The target is a DUF1508 domain-containing protein from Apibacter, possibly just one domain of it: MFEIFKDKEGAFFFRLKEKNGQIILESDGYTQKTNCQKGISSVKRNSKNEDRFEVKQASNKKWMFSLKSGNGQLVGTSSYFDSETDAKNGVRTVMKTAPVSETVDLSK

The starting binder is a nanobody: QLQLVESGGGLVQAGGSLRLSCTASGSTYRMGWFRQGPGKEREFVAVISVNSGRTYYVDSVKGRFTISRDNAKNTLYLQMNSLKSEDTAVYYCAARLFGEIDFRYWGKGTRVTVSS

The two are predicted to dock like this:
């Protein structure tokens, strides 16, 4: 499930929640809600292609992945994982769930 | 426990420049600068997303302040140009982690005084 939220500074974000309530993917901030909504559509489209994901080790020594569009633009960033294998499993979870996920707007 | 340590504050004449730094002890998802002027509530100044580099500014500092980050040093910067007396404040470095809505980690602050 995608959720749109707004922080205290007025920036819009989306996040993808798993069935267990864990957040697996979050966007950068958007100044306009419409661009945040377009970002969700971009995740749904690009998450169908495993080549659009990059798995890497973060500076805290944990693992993460990013999702990019065909133009190389960053569309979303994962939570942290304890291992590369767990991050790769997270990629597969996003690929399976993002294209069919509903969106809830919590920013109102 | 994420620790944030600011530096670079001081006394500067109006029209002058100052560069603030903030070193983070661990990974962050977003970082920002906030300030609290005398007798005022703490207010947003600038925010940067760590992974994308996208930035956001309060209108009053646009074109004068630049937020940036050195990923290798895990250090956040605020370049403040064309300083005005109303920029006088304690400047706080702040961070939030993945999945949080708001900033939860704060430095102790660094004082900036702009004299005429």
């Amino acid at each position: 499930m995608f959720e749109i939220f707004k922080d205290k500074e007025g920036a819009f974000f989306f996040r993808l929640k798993e069935k267990n309530g864990q957040i697996i993917l979050e966007s950068d901030g958007y100044t306009q809600k419409t661009n945040c909504q377009k970002g969700i559509s971009s995740v749904k489209r690009n998450s169908k292609n495993e080549d659009r994901f990059e798995v890497k080790q973060a500076s805290n020594k944990k693992w993460m992945f990013s999702l990019k569009s065909g133009n190389g633009q960053l569309v979303g960033t994962s939570s942290y994982f304890d291992s590369e294998t767990d991050a790769k499993n997270g990629v597969r979870t996003v690929m399976k769930t993002a294209p069919v996920s509903e969106t809830v707007d919590l920013s109102k | 426990q994420l620790q944030l340590v600011e530096s670079g504050g001081g006394l500067v004449q109006a029209g002058g420049s100052l560069r603030l730094s903030c070193t983070a002890s661990g990974s962050t998802y977003r970082m920002g600068w906030f300030r609290q002027g005398p007798g005022k509530e703490r207010e947003f100044v600038a925010v940067i997303s760590v992974n994308s580099g996208r930035t956001y500014y309060v209108d009053s500092v646009k074109g004068r302040f630049t937020i940036s980050r050195d990923n290798a040093k895990n250090t956040l910067y605020l370049q403040m140009n064309s300083l005005k007396s109303e920029d006088t404040a304690v400047y706080y470095c702040a961070a939030r982690l993945f999945g949080e809505i708001d900033f939860r980690y704060w430095g102790k602050g660094t004082r900036v005084t702009v004299s005429s």

The site spans the target's strands and adjoining loops. The strands supply hydrophobic Phe5, Phe13, Ile24 and Leu25 alongside Arg15, Glu26 and Thr77, while the loops add charged Lys8, Glu9 and Asp28. The nanobody meets this surface with its three binding loops, CDR1 to CDR3, and part of its framework. Numbering runs sequentially along each chain and follows no antibody scheme. All structures and effects on binding here are computed, and none has been checked by experiment.

The first design, p.Arg54Lys in CDR2, ranks about the same as the start, which remains the running best. Arginine and lysine both lie against the target's Asp28. Each is long and positively charged, so either plausibly suits this acidic neighbor.

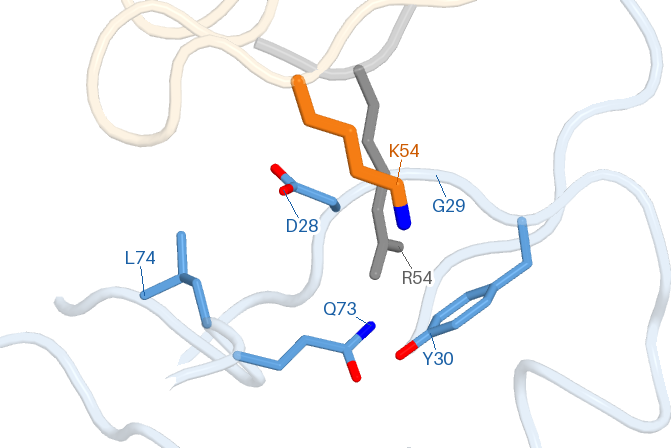
The p.Arg54Lys mutation near target Asp28, Gly29 and Tyr30, with the old side chain in gray, the new one in orange and target residues in blue. Here and below, any dashes link polar atoms that lie close in one sampled model; the text counts only contacts that most of the models share.

Also in CDR2, p.Ser49Phe leaves predicted affinity essentially unchanged and is not kept. Serine only grazes target Asp28 and Gly29, whereas the ring rests against both, and binder Arg30 gains a salt bridge to target Asp7. Extra contact evidently need not bring a net gain.

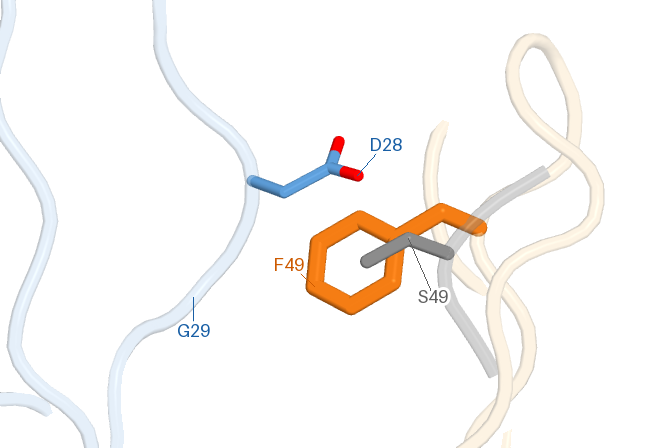
The p.Ser49Phe mutation beside target Asp28 and Gly29.

In CDR3, p.Phe98Ile gives a poorer predicted binder. Phe98 covers a broad patch of the target, from Ile23 through Glu26 and across to Ser78 and Ser79. The isoleucine design cannot be placed reliably, so its contacts are unknown, but a smaller, branched side chain probably cannot span that surface.

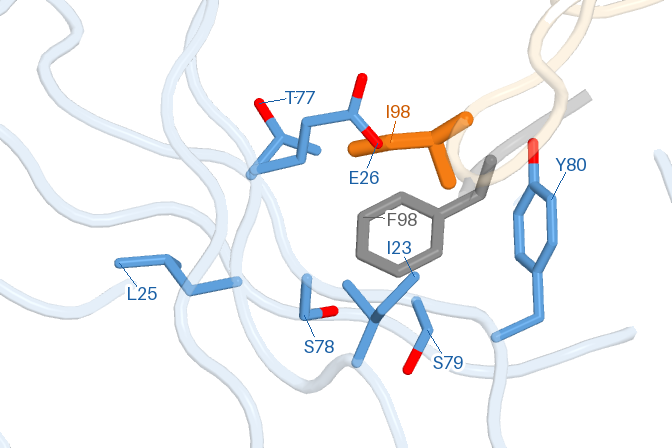
The p.Phe98Ile mutation among target Ile23, Leu25, Glu26 and Thr77 to Tyr80.

With p.Tyr29Phe in CDR1, predicted affinity is higher, and this design becomes the running best. Removing the hydroxyl gives up hydrogen bonds to the backbone of target Glu26 and Ser27, but the ring still sits against Glu26 and Thr77. Nearby, binder Ser27 gains a hydrogen bond to target Asn60. A hydroxyl must shed water to enter an interface, and this one's bonds may not repay that cost.

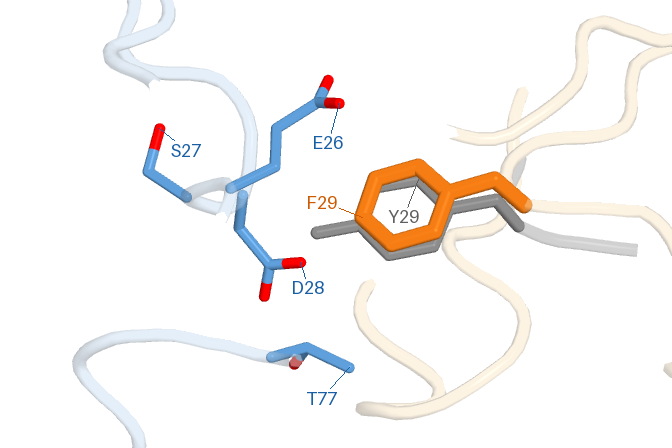
The p.Tyr29Phe mutation with target Glu26, Ser27, Asp28 and Thr77.

On the Phe29 background, p.Ile101Leu in CDR3 ranks far worse. Both isomers lean on target Phe5, so the contacts do not explain the drop. Isoleucine's branch close to the backbone may matter for the fit or for the shape of the loop.

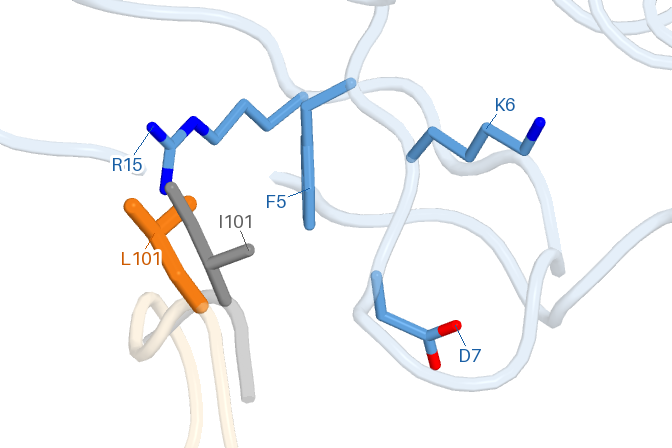
The p.Ile101Leu mutation near target Phe5, Lys6, Asp7 and Arg15.

The mutation p.Phe98Tyr is predicted to impair binding severely. Phenylalanine's broad contact around target Leu25 gives way to a model too uncertain to interpret. Since tyrosine adds only a hydroxyl, I suspect the patch has no room or no polar partner for it. An aromatic ring alone does not seem to be enough.

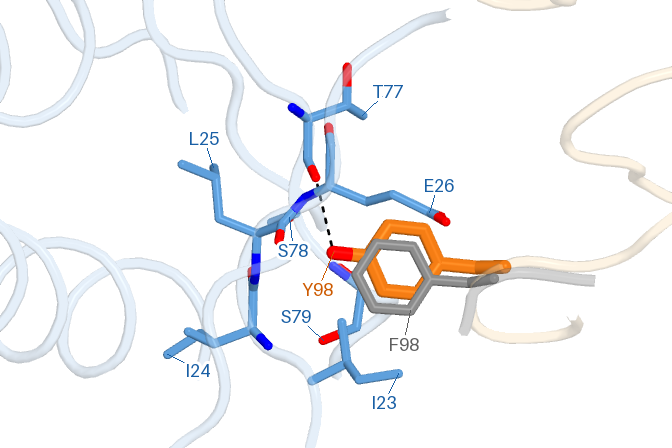
The p.Phe98Tyr mutation with target Ile23 to Glu26 and Thr77 to Ser79.

Back in CDR1, p.Phe29Asn ranks worse than the running best. Where the ring lies against target Glu26 and Thr77, asparagine just brushes Glu26. Elsewhere, binder Arg96 picks up target Phe13, while binder Phe98 loses target Ile24. The short amide probably leaves too much of the ring's space empty.

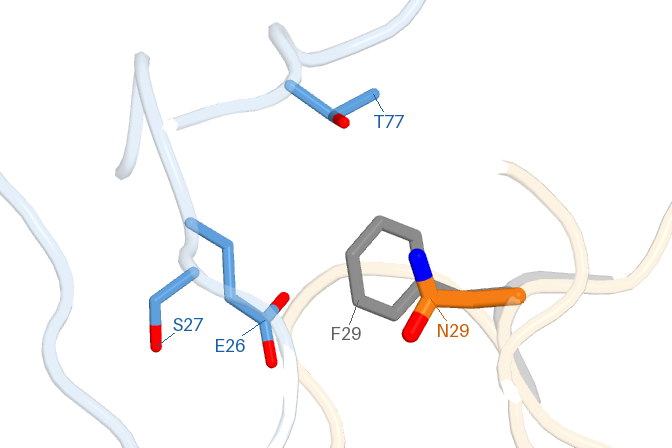
The p.Phe29Asn mutation beside target Glu26, Ser27 and Thr77.

At the same position, p.Phe29Gln lowers predicted affinity. Glutamine reaches both Glu26 and Thr77 on the target, but only lightly, and binder Arg96 again gains contact with target Phe13. A longer amide appears to be no substitute for a flat hydrophobic face.

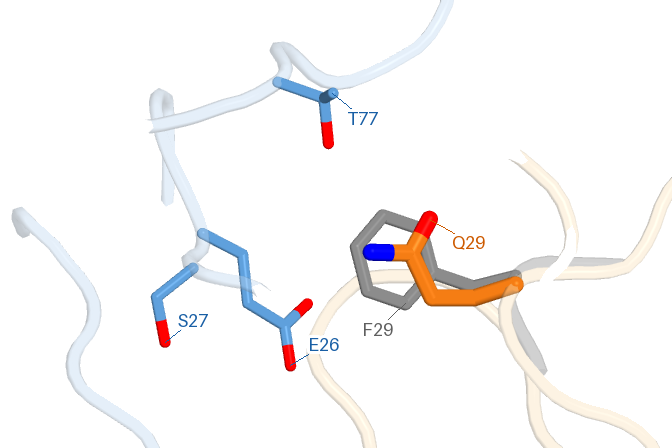
The p.Phe29Gln mutation beside target Glu26, Ser27 and Thr77.

The design with p.Ile101Trp is a poorer predicted binder. Tryptophan keeps the contact with target Phe5, but its CDR3 neighbors change: Phe98 loses target Ile24, Glu100 gains a backbone hydrogen bond to target Arg15, and Arg96 comes close to that same positive residue. The bulky indole may distort the loop, costing more in packing and repulsion than the new bond returns.

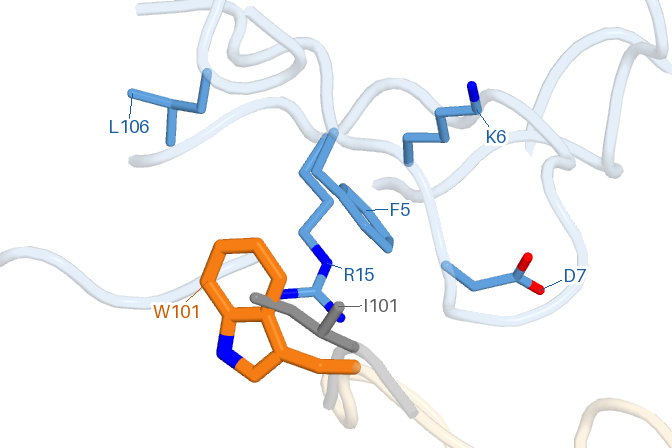
The p.Ile101Trp mutation with target Phe5 to Asp7, Arg15 and Leu106.

Near the end of CDR3, p.Phe103Leu ranks far better and joins Phe29 in the running best. Old and new side chains alike make only glancing contact with target Glu9, so direct interactions do not account for the gain. Leucine might let CDR3 settle more favorably against the nanobody's own framework, though that is conjecture.

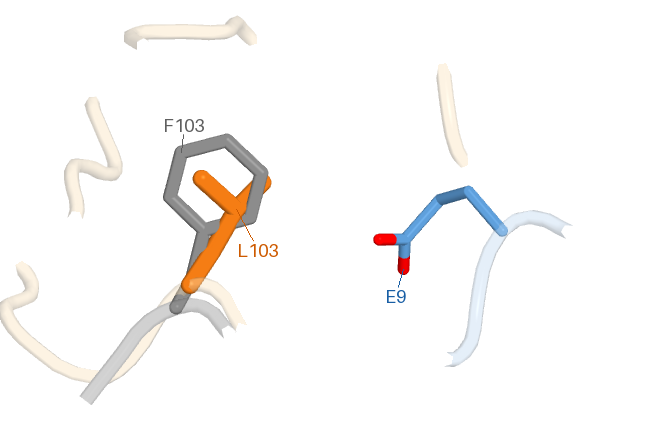
The p.Phe103Leu mutation near target Glu9.

One residue earlier, p.Asp102Thr makes predicted affinity much lower than that of this double mutant. Aspartate lies against target Lys8 and hydrogen bonds to its backbone, while threonine hardly reaches it. The lost bond is a likely cause, perhaps together with the loss of a negative charge beside a lysine.

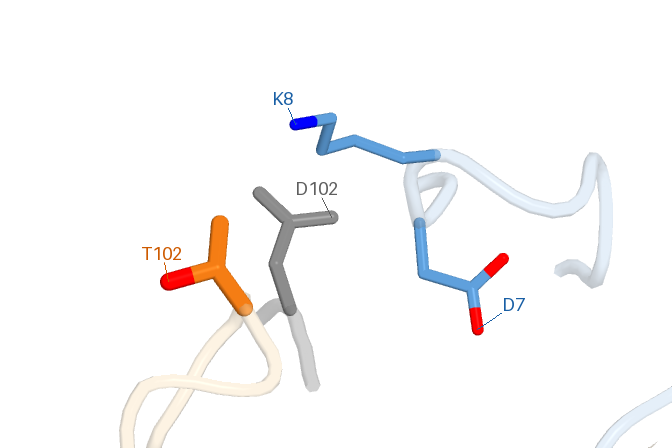
The p.Asp102Thr mutation with target Asp7 and Lys8.

In CDR2, p.Arg54Tyr is predicted to impair binding greatly. In the model of the current running best, Arg54 does more than it does at the start, adding a salt bridge with target Asp28 and a hydrogen bond to the backbone of target Gly29. Tyrosine stays against Asp28 but makes neither bond, and binder Tyr56 loses contact with target Thr31. A neutral ring seems a poor match for this acidic loop.

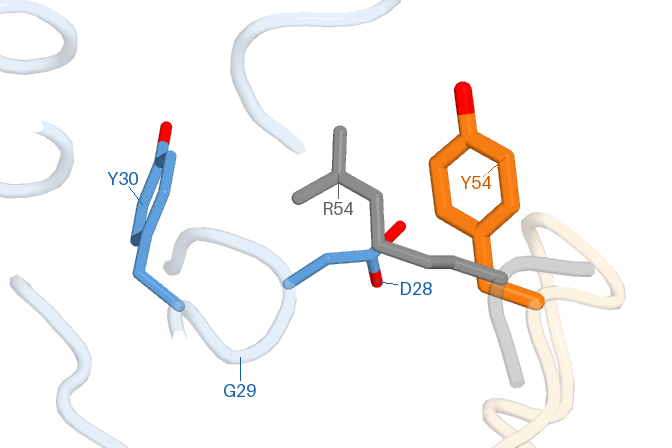
The p.Arg54Tyr mutation near target Asp28, Gly29 and Tyr30.

With p.Asp102Trp, the design ranks far worse. No dependable arrangement emerges, so I cannot say what replaces aspartate's hold on target Lys8. A large indole is unlikely to reproduce the hydrogen bonding of a compact carboxylate.

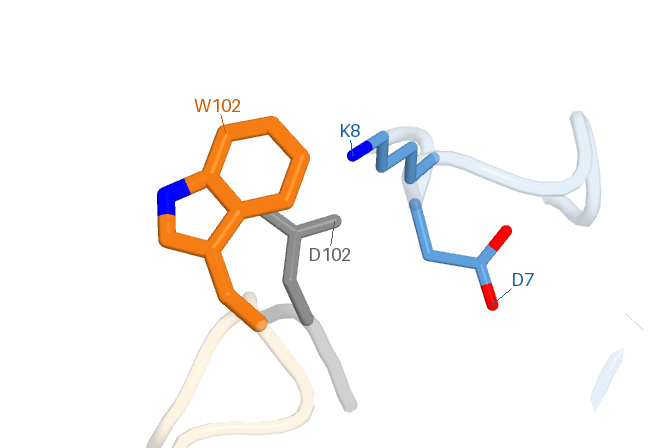
The p.Asp102Trp mutation with target Asp7 and Lys8.

The mutation p.Arg54Leu yields a much poorer predicted binder. Leucine still touches target Asp28, but the salt bridge and the bond to the target's Gly29 backbone are gone. Both neutral replacements fare badly while lysine is tolerated, albeit on the starting background, which points to positive charge as the useful feature.

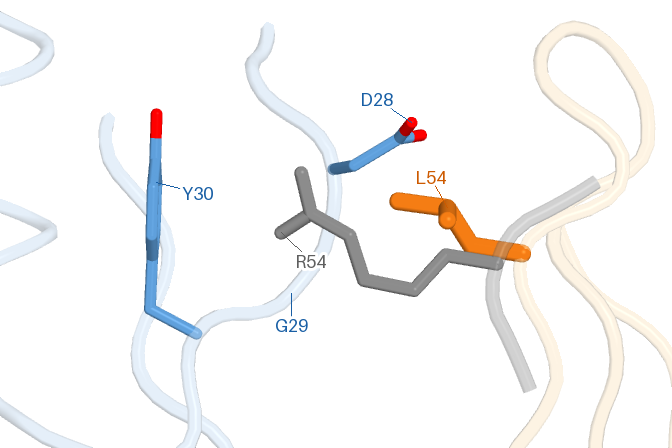
The p.Arg54Leu mutation near target Asp28, Gly29 and Tyr30.

For the charge reversal p.Asp102Lys, predicted affinity is far lower. The modeled complex is too uncertain to read contacts from. Repulsion from target Lys8 could contribute, but neutral threonine and tryptophan also cost a great deal, so losing aspartate's own interactions is the simpler explanation.

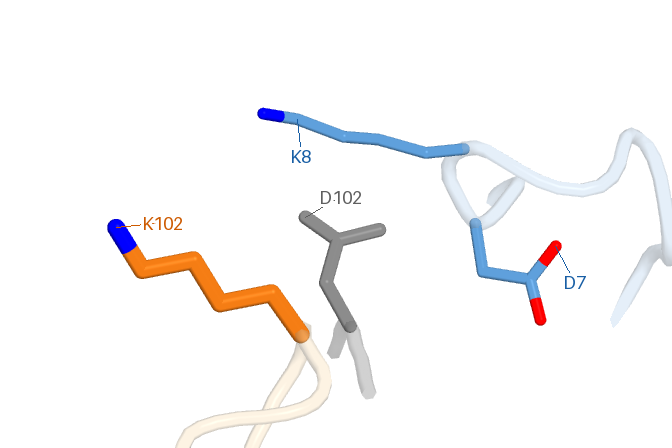
The p.Asp102Lys mutation with target Asp7 and Lys8.

In CDR1, p.Phe29Ser ranks far worse than the running best. Serine makes a hydrogen bond to target Glu26 but gives up the ring's packing against Glu26 and Thr77. As with the amides, a polar group apparently cannot make up for the missing ring.

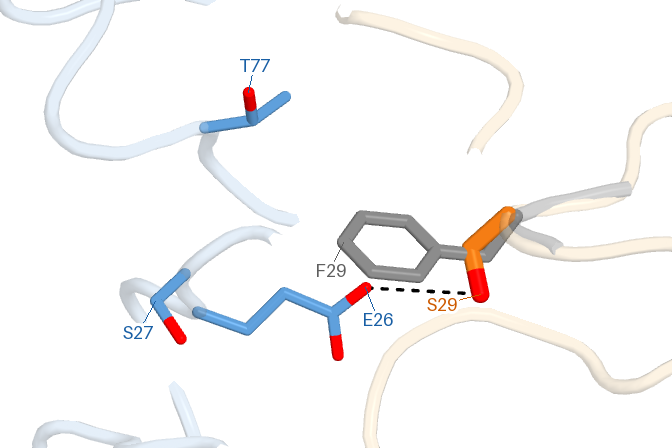
The p.Phe29Ser mutation beside target Glu26, Ser27 and Thr77.

The best design overall is p.Tyr29Phe + p.Phe103Leu, which ranks far better than the start and has a confidently modeled interface: QLQLVESGGGLVQAGGSLRLSCTASGSTFRMGWFRQGPGKEREFVAVISVNSGRTYYVDSVKGRFTISRDNAKNTLYLQMNSLKSEDTAVYYCAARLFGEIDLRYWGKGTRVTVSS

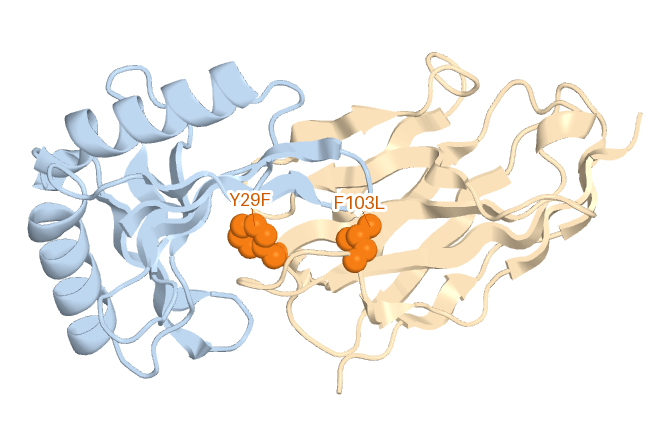
The whole final complex, with the target in pale blue, the binder in pale orange and the side chains changed by p.Tyr29Phe + p.Phe103Leu as orange spheres.

Against this target, the predictions favor closely fitted hydrophobic side chains over the strands: binder Phe98 on the patch around target Leu25, binder Phe29 against target Glu26 and Thr77, and binder Ile101 on target Phe5. At the loops they favor complementary charge and hydrogen bonding, with a positive residue at binder position 54 facing target Asp28 and aspartate at 102 holding the backbone of target Lys8. They also prefer leucine to phenylalanine at binder position 103, although it scarcely meets the target. Binder Arg96 forms a salt bridge with target Glu26, and the backbone of binder Gly99 bonds to target Arg15 and Glu26, but no mutation tests either.

The predictions argue against polar replacements for the ring at binder position 29, isoleucine or tyrosine at 98, leucine or tryptophan at 101, neutral residues at 54, and giving up the aspartate at 102. Even conservative swaps need care at 98 and 101, where one added hydroxyl or one shifted branch sharply lowers predicted affinity.